The target was molybdenum cofactor biosynthesis protein B.

Target sequence: MNDATAADAHLAAAPKRVAAAVLTISDTRTPATDASGDYLEARLTAAGHRVVARRLVRDEAEAIRGAFAALFAAGAQVVLSTGGTGIAGRDVTVPVVEALLKKPLPGFGELFRMLSYREVGGAAMLSRAVGGLADGGLIFALPGSRNAVQTAWEGLLRDQLGHLVYEVFRQGQPE

Starting binder sequence: SDEPGFDLPEIKIILYFMLSVYGDRVKFTDEQYQELLDYIMKNREKLTVNDIFKVFYIYAEKFKQ

Computed backbone of the complex, before any changes:
Amino acid sequence: MNDATAADAHLAAAPKRVAAAVLTISDTRTPATDASGDYLEARLTAAGHRVVARRLVRDEAEAIRGAFAALFAAGAQVVLSTGGTGIAGRDVTVPVVEALLKKPLPGFGELFRMLSYREVGGAAMLSRAVGGLADGGLIFALPGSRNAVQTAWEGLLRDQLGHLVYEVFRQGQPE
Amino acid sequence: SDEPGFDLPEIKIILYFMLSVYGDRVKFTDEQYQELLDYIMKNREKLTVNDIFKVFYIYAEKFKQ
Repeated sequence: MNDATAADAHLAAAPKRVAAAVLTISDTRTPATDASGDYLEARLTAAGHRVVARRLVRDEAEAIRGAFAALFAAGAQVVLSTGGTGIAGRDVTVPVVEALLKKPLPGFGELFRMLSYREVGGAAMLSRAVGGLADGGLIFALPGSRNAVQTAWEGLLRDQLGHLVYEVFRQGQPE
Repeated sequence: SDEPGFDLPEIKIILYFMLSVYGDRVKFTDEQYQELLDYIMKNREKLTVNDIFKVFYIYAEKFKQ
């Protein structure tokens, strides 16, 4: 279809390689046990993106906020975080990220839960995710489980990350 | 290939996400949005999320000035 060919050309004009960072938010994981962080780093690299930094911090609001700032200062255009998005008292990632966003992508969480529901059914109700543009760059905050980061990567981010970064940064800039 | 296609509410969630990605750079009239939605619904049996993103991009370009 000729229209599909035009869309493919438009997508090809967006950067295929972005500077990304991975942030694991966990009270319990160490670098040796961080399967979700390992997954994200490996998949970003395999897709041709540059992983400029990676950090692991505890489920504490100040630590999380500081980590995002440090990762953007290290040159990340997008930070993928994993963990701290549940409903327990120590799960503070969602409100922290929401407070950092200048331009939220409110449909991201709904779309993530839709994909999660198709895989795990009603358990998806406990899955929170948030995305949007912060002062330093784009954030996608994901649940901590390996399955959750795989769902987000394969269903949303793998083929579109460069274009998403490109389009969202254009929203935050004059033409 | 044996996974069921997205239903109407699911497709609307995907389109809602894409509209938020573009922000003010894309604005469909009600008629244009319905045209996009009708096309996706007609073809939904084989469309992944990424396929629907591509269709969105086609329609966004089609409806520009």

All structures and substitution effects described here were inferred by computational prediction, not measured.

## Mutant 1

F17I altered a residue in binder helix 1 that lay against target L105, G107, F108, L111 and L164. It was strongly disfavored by the calculation relative to the parent, the best design so far. No reliable binding mode emerged, suggesting that isoleucine could not cover this hydrophobic patch as the ring had.

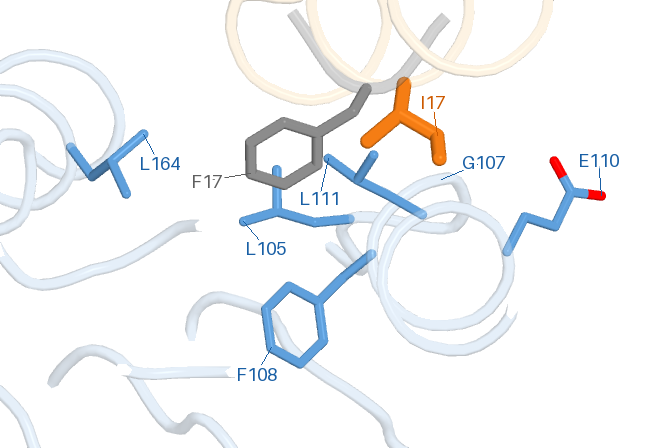
F17I (old side chain gray, new orange) is overlaid on the parent pose near target L105, F108 and L111 (blue). Only one of the repeated predictions is pictured each time, with dashes for its possible hydrogen bonds; the text follows the consensus of the predictions, so the two can differ.

## Mutant 2

E10I, Y16R, V21L and Y22Q changed helix 1 residues that contacted target M114 and R118, P106, G107 and E110, L164, E167 and Q171, and E167, respectively. The set was predicted to be highly damaging. The complex could not be modelled confidently, and no single cause could be assigned.

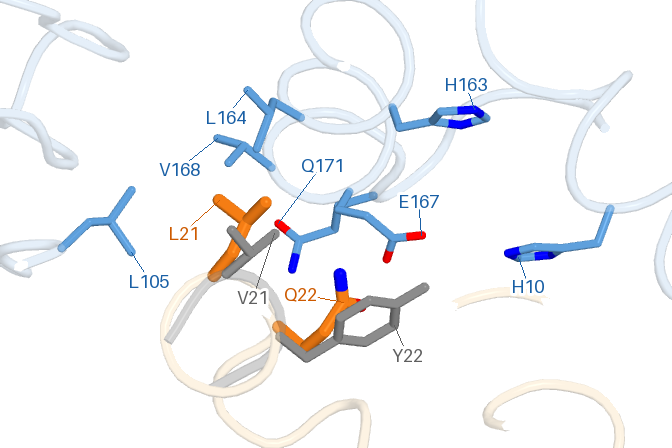
V21L and Y22Q are shown near target L164, E167 and Q171.

## Mutant 3

F6D, Y16M, S20I and V49Q were combined. Loop residue F6 had rested on target M114, L115 and R118, Y16 and S20 had lain mainly along L105 to E110, and V49 in helix 3 had made little contact. Binding was predicted to be severely impaired. No dependable pose resulted; placing aspartate against M114 and L115 may have contributed.

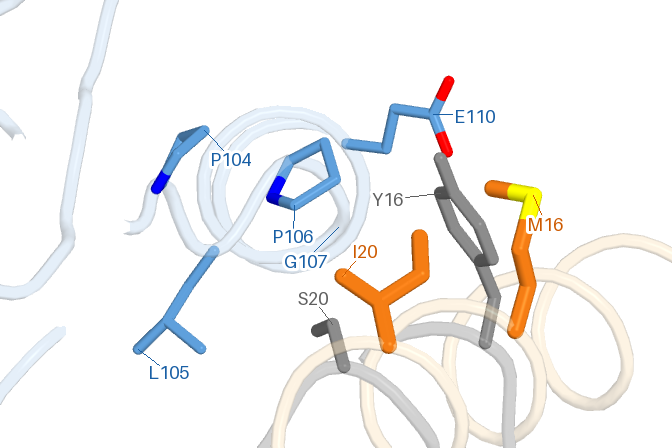
Y16M and S20I are overlaid on the parent pose near target L105, P106 and G107.

## Mutant 4

E10Q neutralized a glutamate that touched target M114 and formed a salt bridge with R118. It was predicted to be tolerated, with no clear gain, and was not kept. Q10 still met M114, and binder E3 gained a backbone hydrogen bond to R118, so the salt bridge appeared dispensable.

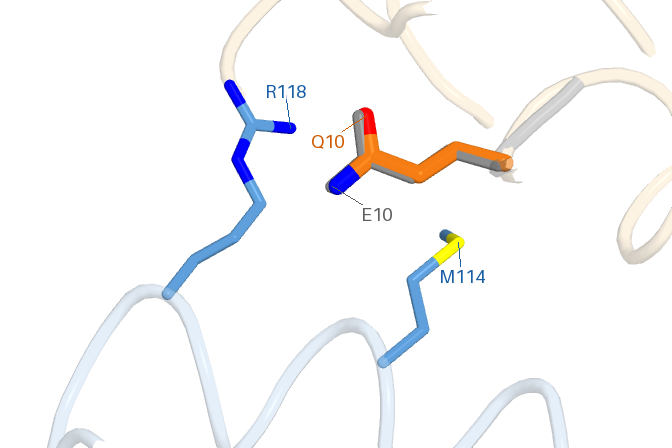
E10Q is shown with target M114 and R118.

## Mutant 5

F53Y added a hydroxyl to a helix 3 ring that sat against target L111 and Q160. The calculation favored this mutant, which became the parent. Y53 kept both contacts and hydrogen-bonded to the target G155 backbone, probably anchoring the ring. Binder D2 also gained a salt bridge to R158, and N50 a hydrogen bond to the E154 backbone.

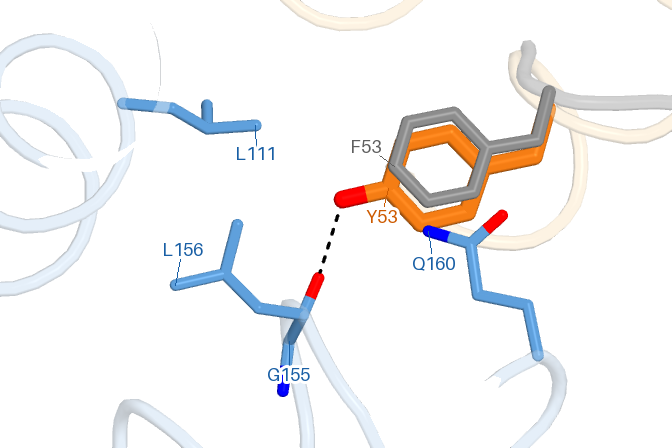
F53Y is shown with target L111, G155 and Q160.

## Mutant 6

S20E, V21I, V49I and Y57R were introduced together. S20 and V21 had backbone hydrogen bonds to target Q171, V21 also touched L164 and E167, V49 touched G155, and Y57 met L11, Q160 and H163. The combination was predicted to improve binding and became the parent.

E20 lay against target L105 and P106 and hydrogen-bonded to the G107 backbone, while I21 kept the valine's contacts. I49 reached L111 and L115, R57 hydrogen-bonded to Q160 and H163, and binder Y22 and V26 gained contact with L11. Added polar bonds and hydrophobic coverage may both have helped, but their shares were unresolved.

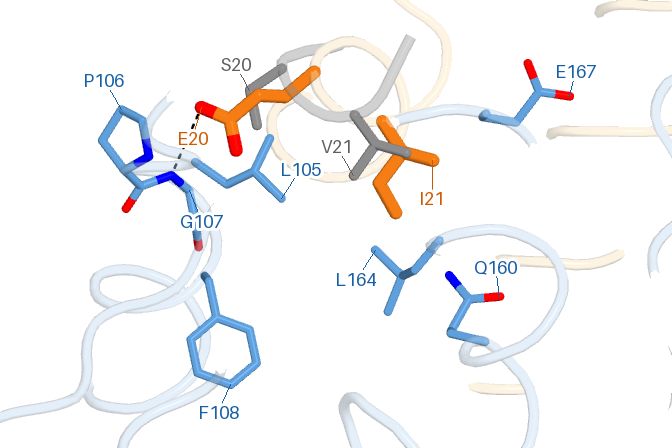
V21I and S20E are shown near target L105, P106, G107, L164 and E167.

## Mutant 7

R57Q replaced the arginine bonded to target Q160 and H163. A large loss of binding was predicted. Q57 only grazed these residues, and binder Y22 and V26 lost contact with target L11. Glutamine probably lacked the reach of arginine or the earlier tyrosine.

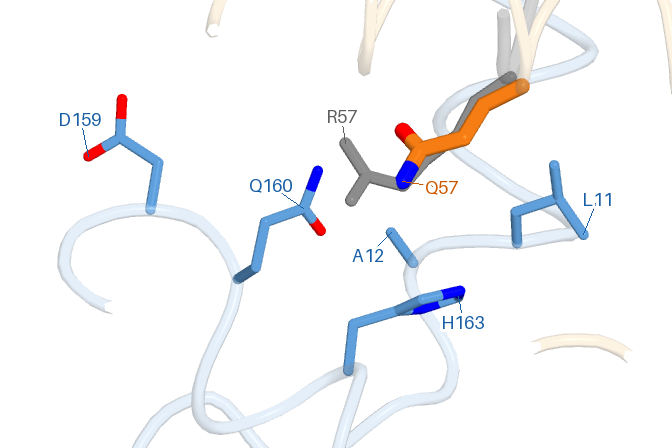
R57Q is shown with target L11, Q160 and H163.

## Mutant 8

E10L, Y22S, I49H and Y53N affected contacts with target M114 and R118, L11, H163 and E167, L111, L115 and G155, and G155 and Q160, respectively. The calculation strongly disfavored the mutant. Its placement was uncertain, plausibly because two aromatic rings were removed and a hydrophobic contact became polar.

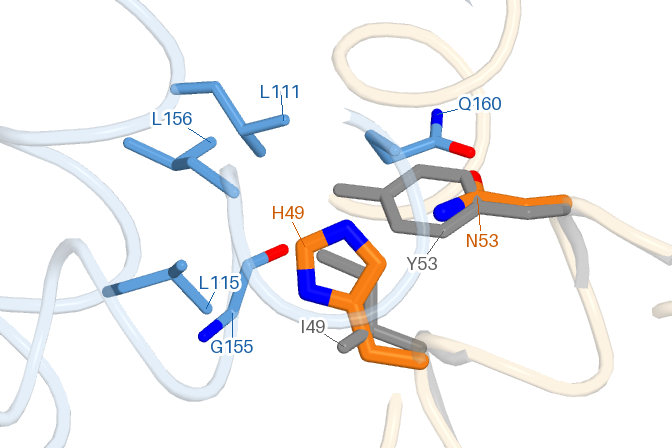
I49H and Y53N are overlaid on the parent pose near target L111, L115, G155 and Q160.

## Mutant 9

In Y16F, F17S, E20N and I21R, the first three original residues had covered target L105 to F108 and L111, and I21 had met L164, E167 and Q171. These substitutions were predicted to be very damaging. No convincing complex formed, consistent with polar side chains being poorly suited to positions 17 and 21.

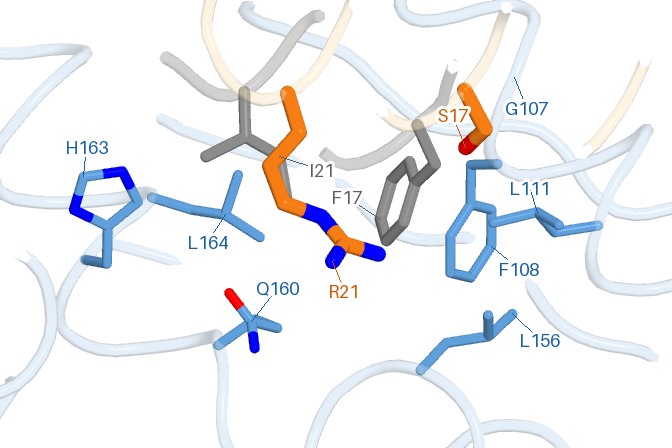
I21R and F17S are shown near target F108, L111 and L164.

## Mutant 10

E3P changed an N-terminal loop residue that only brushed target R118. It was predicted to be neutral and was not retained. P3 remained peripheral. Binder R57 lost its hydrogen bond to target H163, suggesting that this bond alone was not essential.

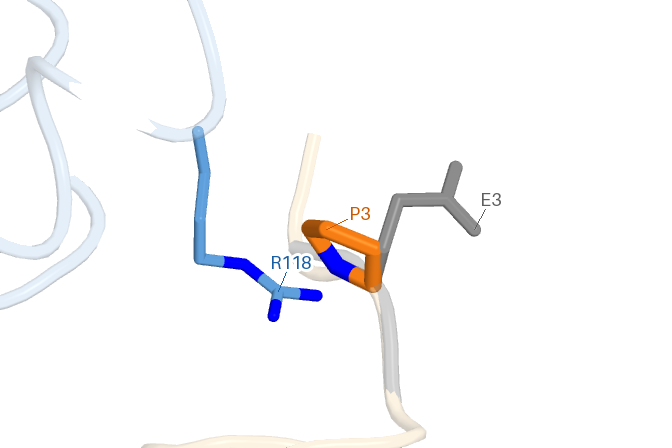
E3P is shown with target R118.

## Mutant 11

F17W, E20N, I21P and E61D were tested jointly. F17 and E20 had contacted target L105 to F108 and L111, I21 had met L164, E167 and Q171, and E61 in helix 3 had engaged H10 and the L11 backbone. The set was predicted to impair binding greatly. No trustworthy pose was found; proline may have distorted helix 1, or tryptophan crowded its site.

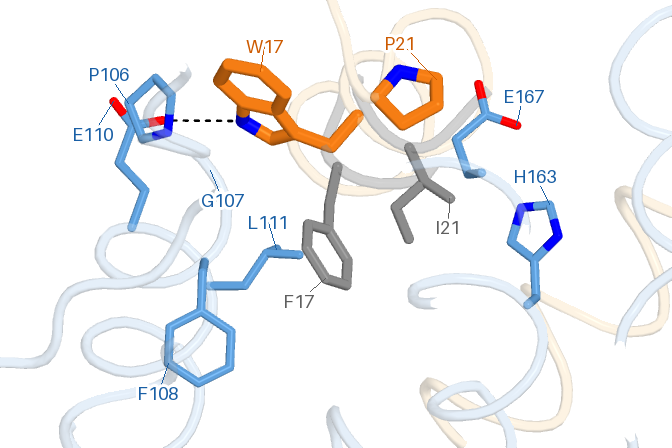
F17W and I21P are shown near target F108, L111 and E167.

## Mutant 12

Y53P removed the ring that touched target Q160 and bonded to the G155 backbone. It was heavily disfavored by the calculation. P53 kept only the Q160 contact, and binder D2 and P4 lost their bonds to target R158 and R118. Because phenylalanine had served without a hydroxyl, loss of the ring or helix strain probably mattered too.

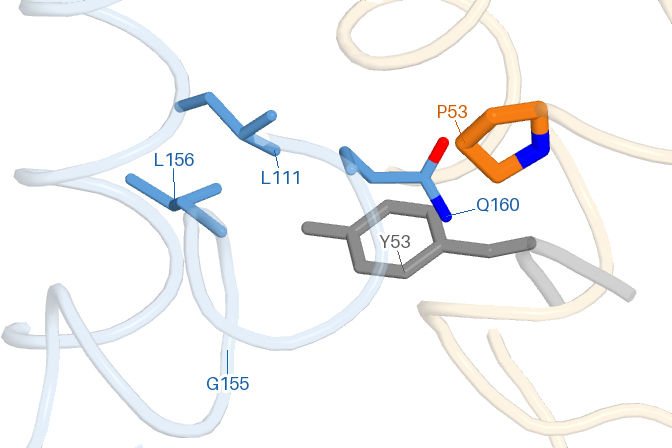
Y53P is shown with target L111, G155 and Q160.

## Mutant 13

G5N added a side chain at a loop position that scarcely reached target R118. The calculation was indifferent to it, and the parent was kept. N5 stayed marginal, and the loss of hydrogen bonds from binder Y22 and R57 to target H163 carried no evident cost.

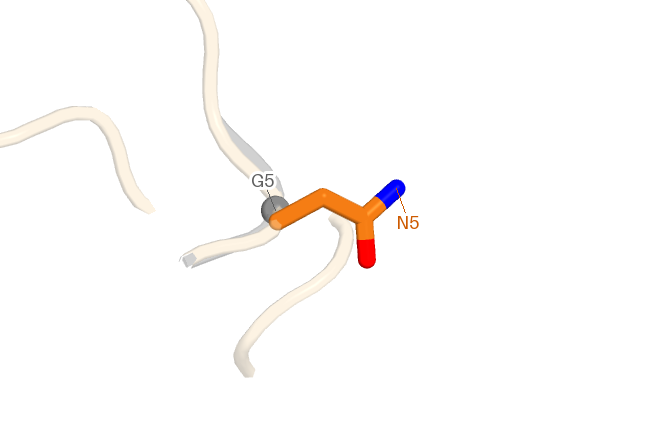
G5N is shown with no target residue close enough to be drawn.

## Mutant 14

I14F, E20V, I49W and R57Y replaced residues contacting target M114, L105 to G107, L111, L115 and G155, and Q160 and H163, respectively. Predicted binding was sharply impaired. The pose was unresolved. Tyrosine had been accommodated at position 57 earlier, so crowding at 14 and 49 or loss of the E20 bond seemed likelier causes.

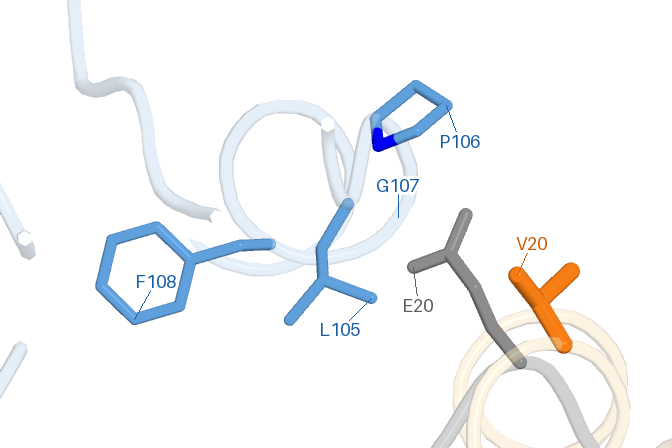
E20V is overlaid on the parent pose near target L105, P106 and G107.

## Mutant 15

E3M and I13E were combined with the reversions I21V and I49V. E3 had been peripheral, I13 had lain on target L111 and M114, I21 on L164 and E167, and I49 on L111, L115 and G155. The mutant was disfavored by the calculation. M3 remained peripheral and V21 kept its contacts, but E13 and V49 hardly reached the target, pointing to lost hydrophobic coverage around L111.

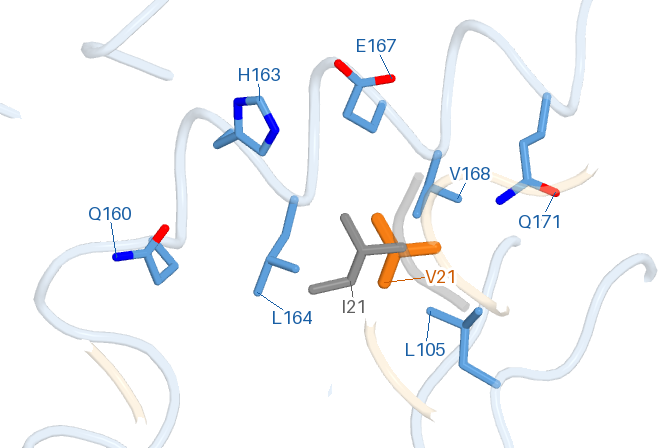
I21V is shown with target L164, E167 and Q171.

## Mutant 16

E10Y placed a ring where glutamate had met target M114 and R118. It was predicted to be highly damaging. Y10 touched L111, M114 and R118, but binder F6 and I14 lost contact with M114. Since glutamine had been tolerated, bulk was a likelier cause than loss of charge.

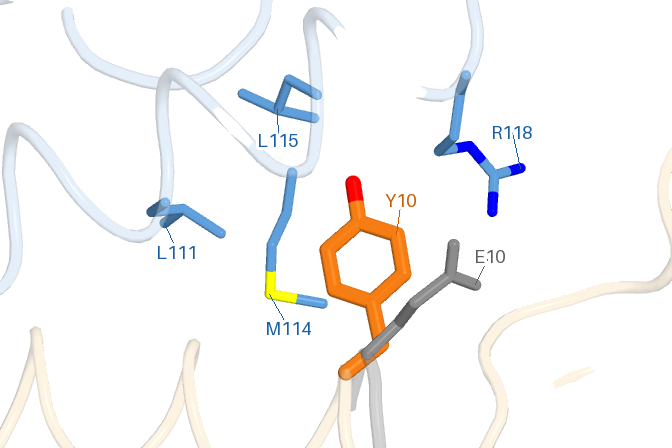
E10Y is shown with target L111, M114 and R118.

## Mutant 17

F6Y, Y16T, F17G and Y22K altered four aromatic residues. F6 had contacted target M114, L115 and R118, Y16 and F17 the surface from G107 to L111, and Y22 had met L11, H163 and E167. The calculation disfavored them by a wide margin. No reliable pose remained, as with every other mutant lacking F17, although the individual effects were inseparable.

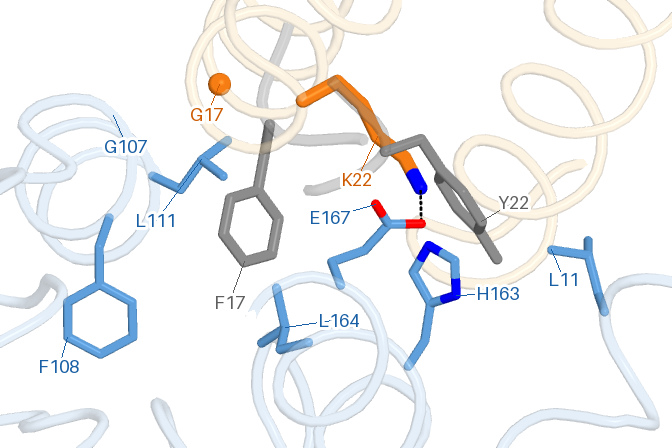
Y22K and F17G are shown near target L11, F108, L111 and H163.

## Mutant 18

S1A, E10N, R25T and Y53D changed residues bonded to target E119, R118, A9 and E167, and G155, respectively. Severe damage to binding was predicted. The binder could not be placed with confidence; exchanging the Y53 ring for a carboxylate near target D159 may have contributed.

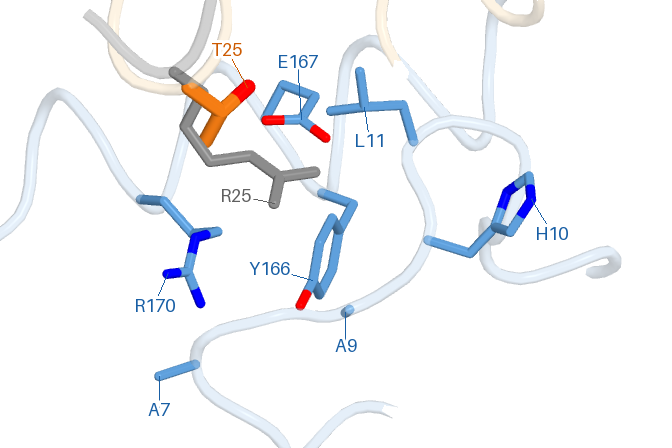
R25T is overlaid on the parent pose near target A9, E167 and R170.

## Mutant 19

S1R, E3N, I21T and I49F were made together. S1 had a backbone hydrogen bond to target E119, E3 was peripheral, and the isoleucines had met L164 and E167 (I21) and L111, L115 and G155 (I49). The mutant was predicted to impair binding markedly. R1 gained a salt bridge to target E119 and several hydrogen bonds, but the binder shifted, T21 lost E167, and F49 lost L115 and G155. The new terminal bonds apparently could not offset a poorer central fit.

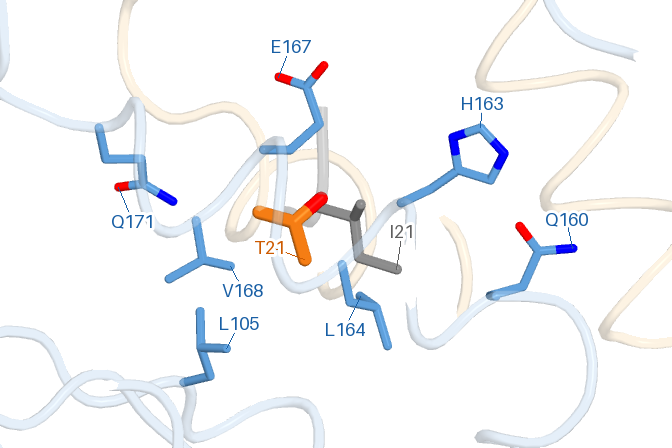
I21T is shown with target L164, V168 and Q171.

## Final design and target preferences

Mutant 6, carrying S20E, V21I, V49I, F53Y and Y57R, was the best design. It had a confidently modelled interface and was predicted to bind far better than the starting binder.

Final binder sequence: SDEPGFDLPEIKIILYFMLEIYGDRVKFTDEQYQELLDYIMKNREKLTINDIYKVFRIYAEKFKQ

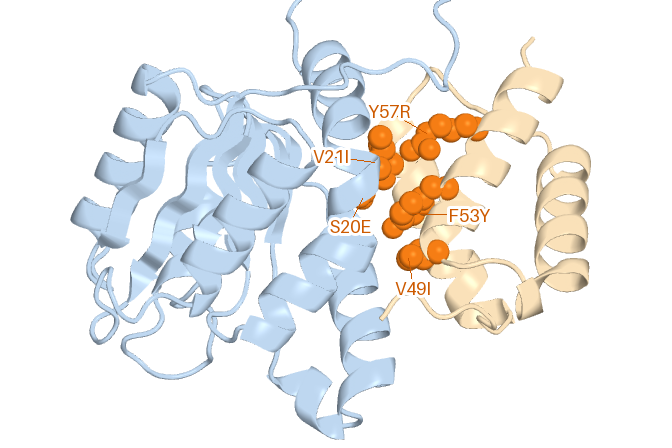
The final complex is shown with the target pale blue, the binder pale orange and the substituted side chains as orange spheres.

The predictions favored hydrophobic coverage of target F108, L111, M114 and L115 by binder F6, I13, I14, F17 and I49, with isoleucine or valine at position 21 against L164. Single substitutions gave the clearest support for phenylalanine at 17, tyrosine at 53 to reach the target G155 backbone, and a long side chain such as arginine at 57 beside Q160 and H163. E20, I21 and I49 were favored only as part of a group. Position 10 accepted glutamate or glutamine, and loop positions 3 and 5 each tolerated a change.

The calculations argued against isoleucine at 17, a bulky ring at 10, proline at 53 and glutamine at 57. Combined mutants also suggested, less firmly, avoiding polar side chains on the hydrophobic patch and aromatic rings at 49.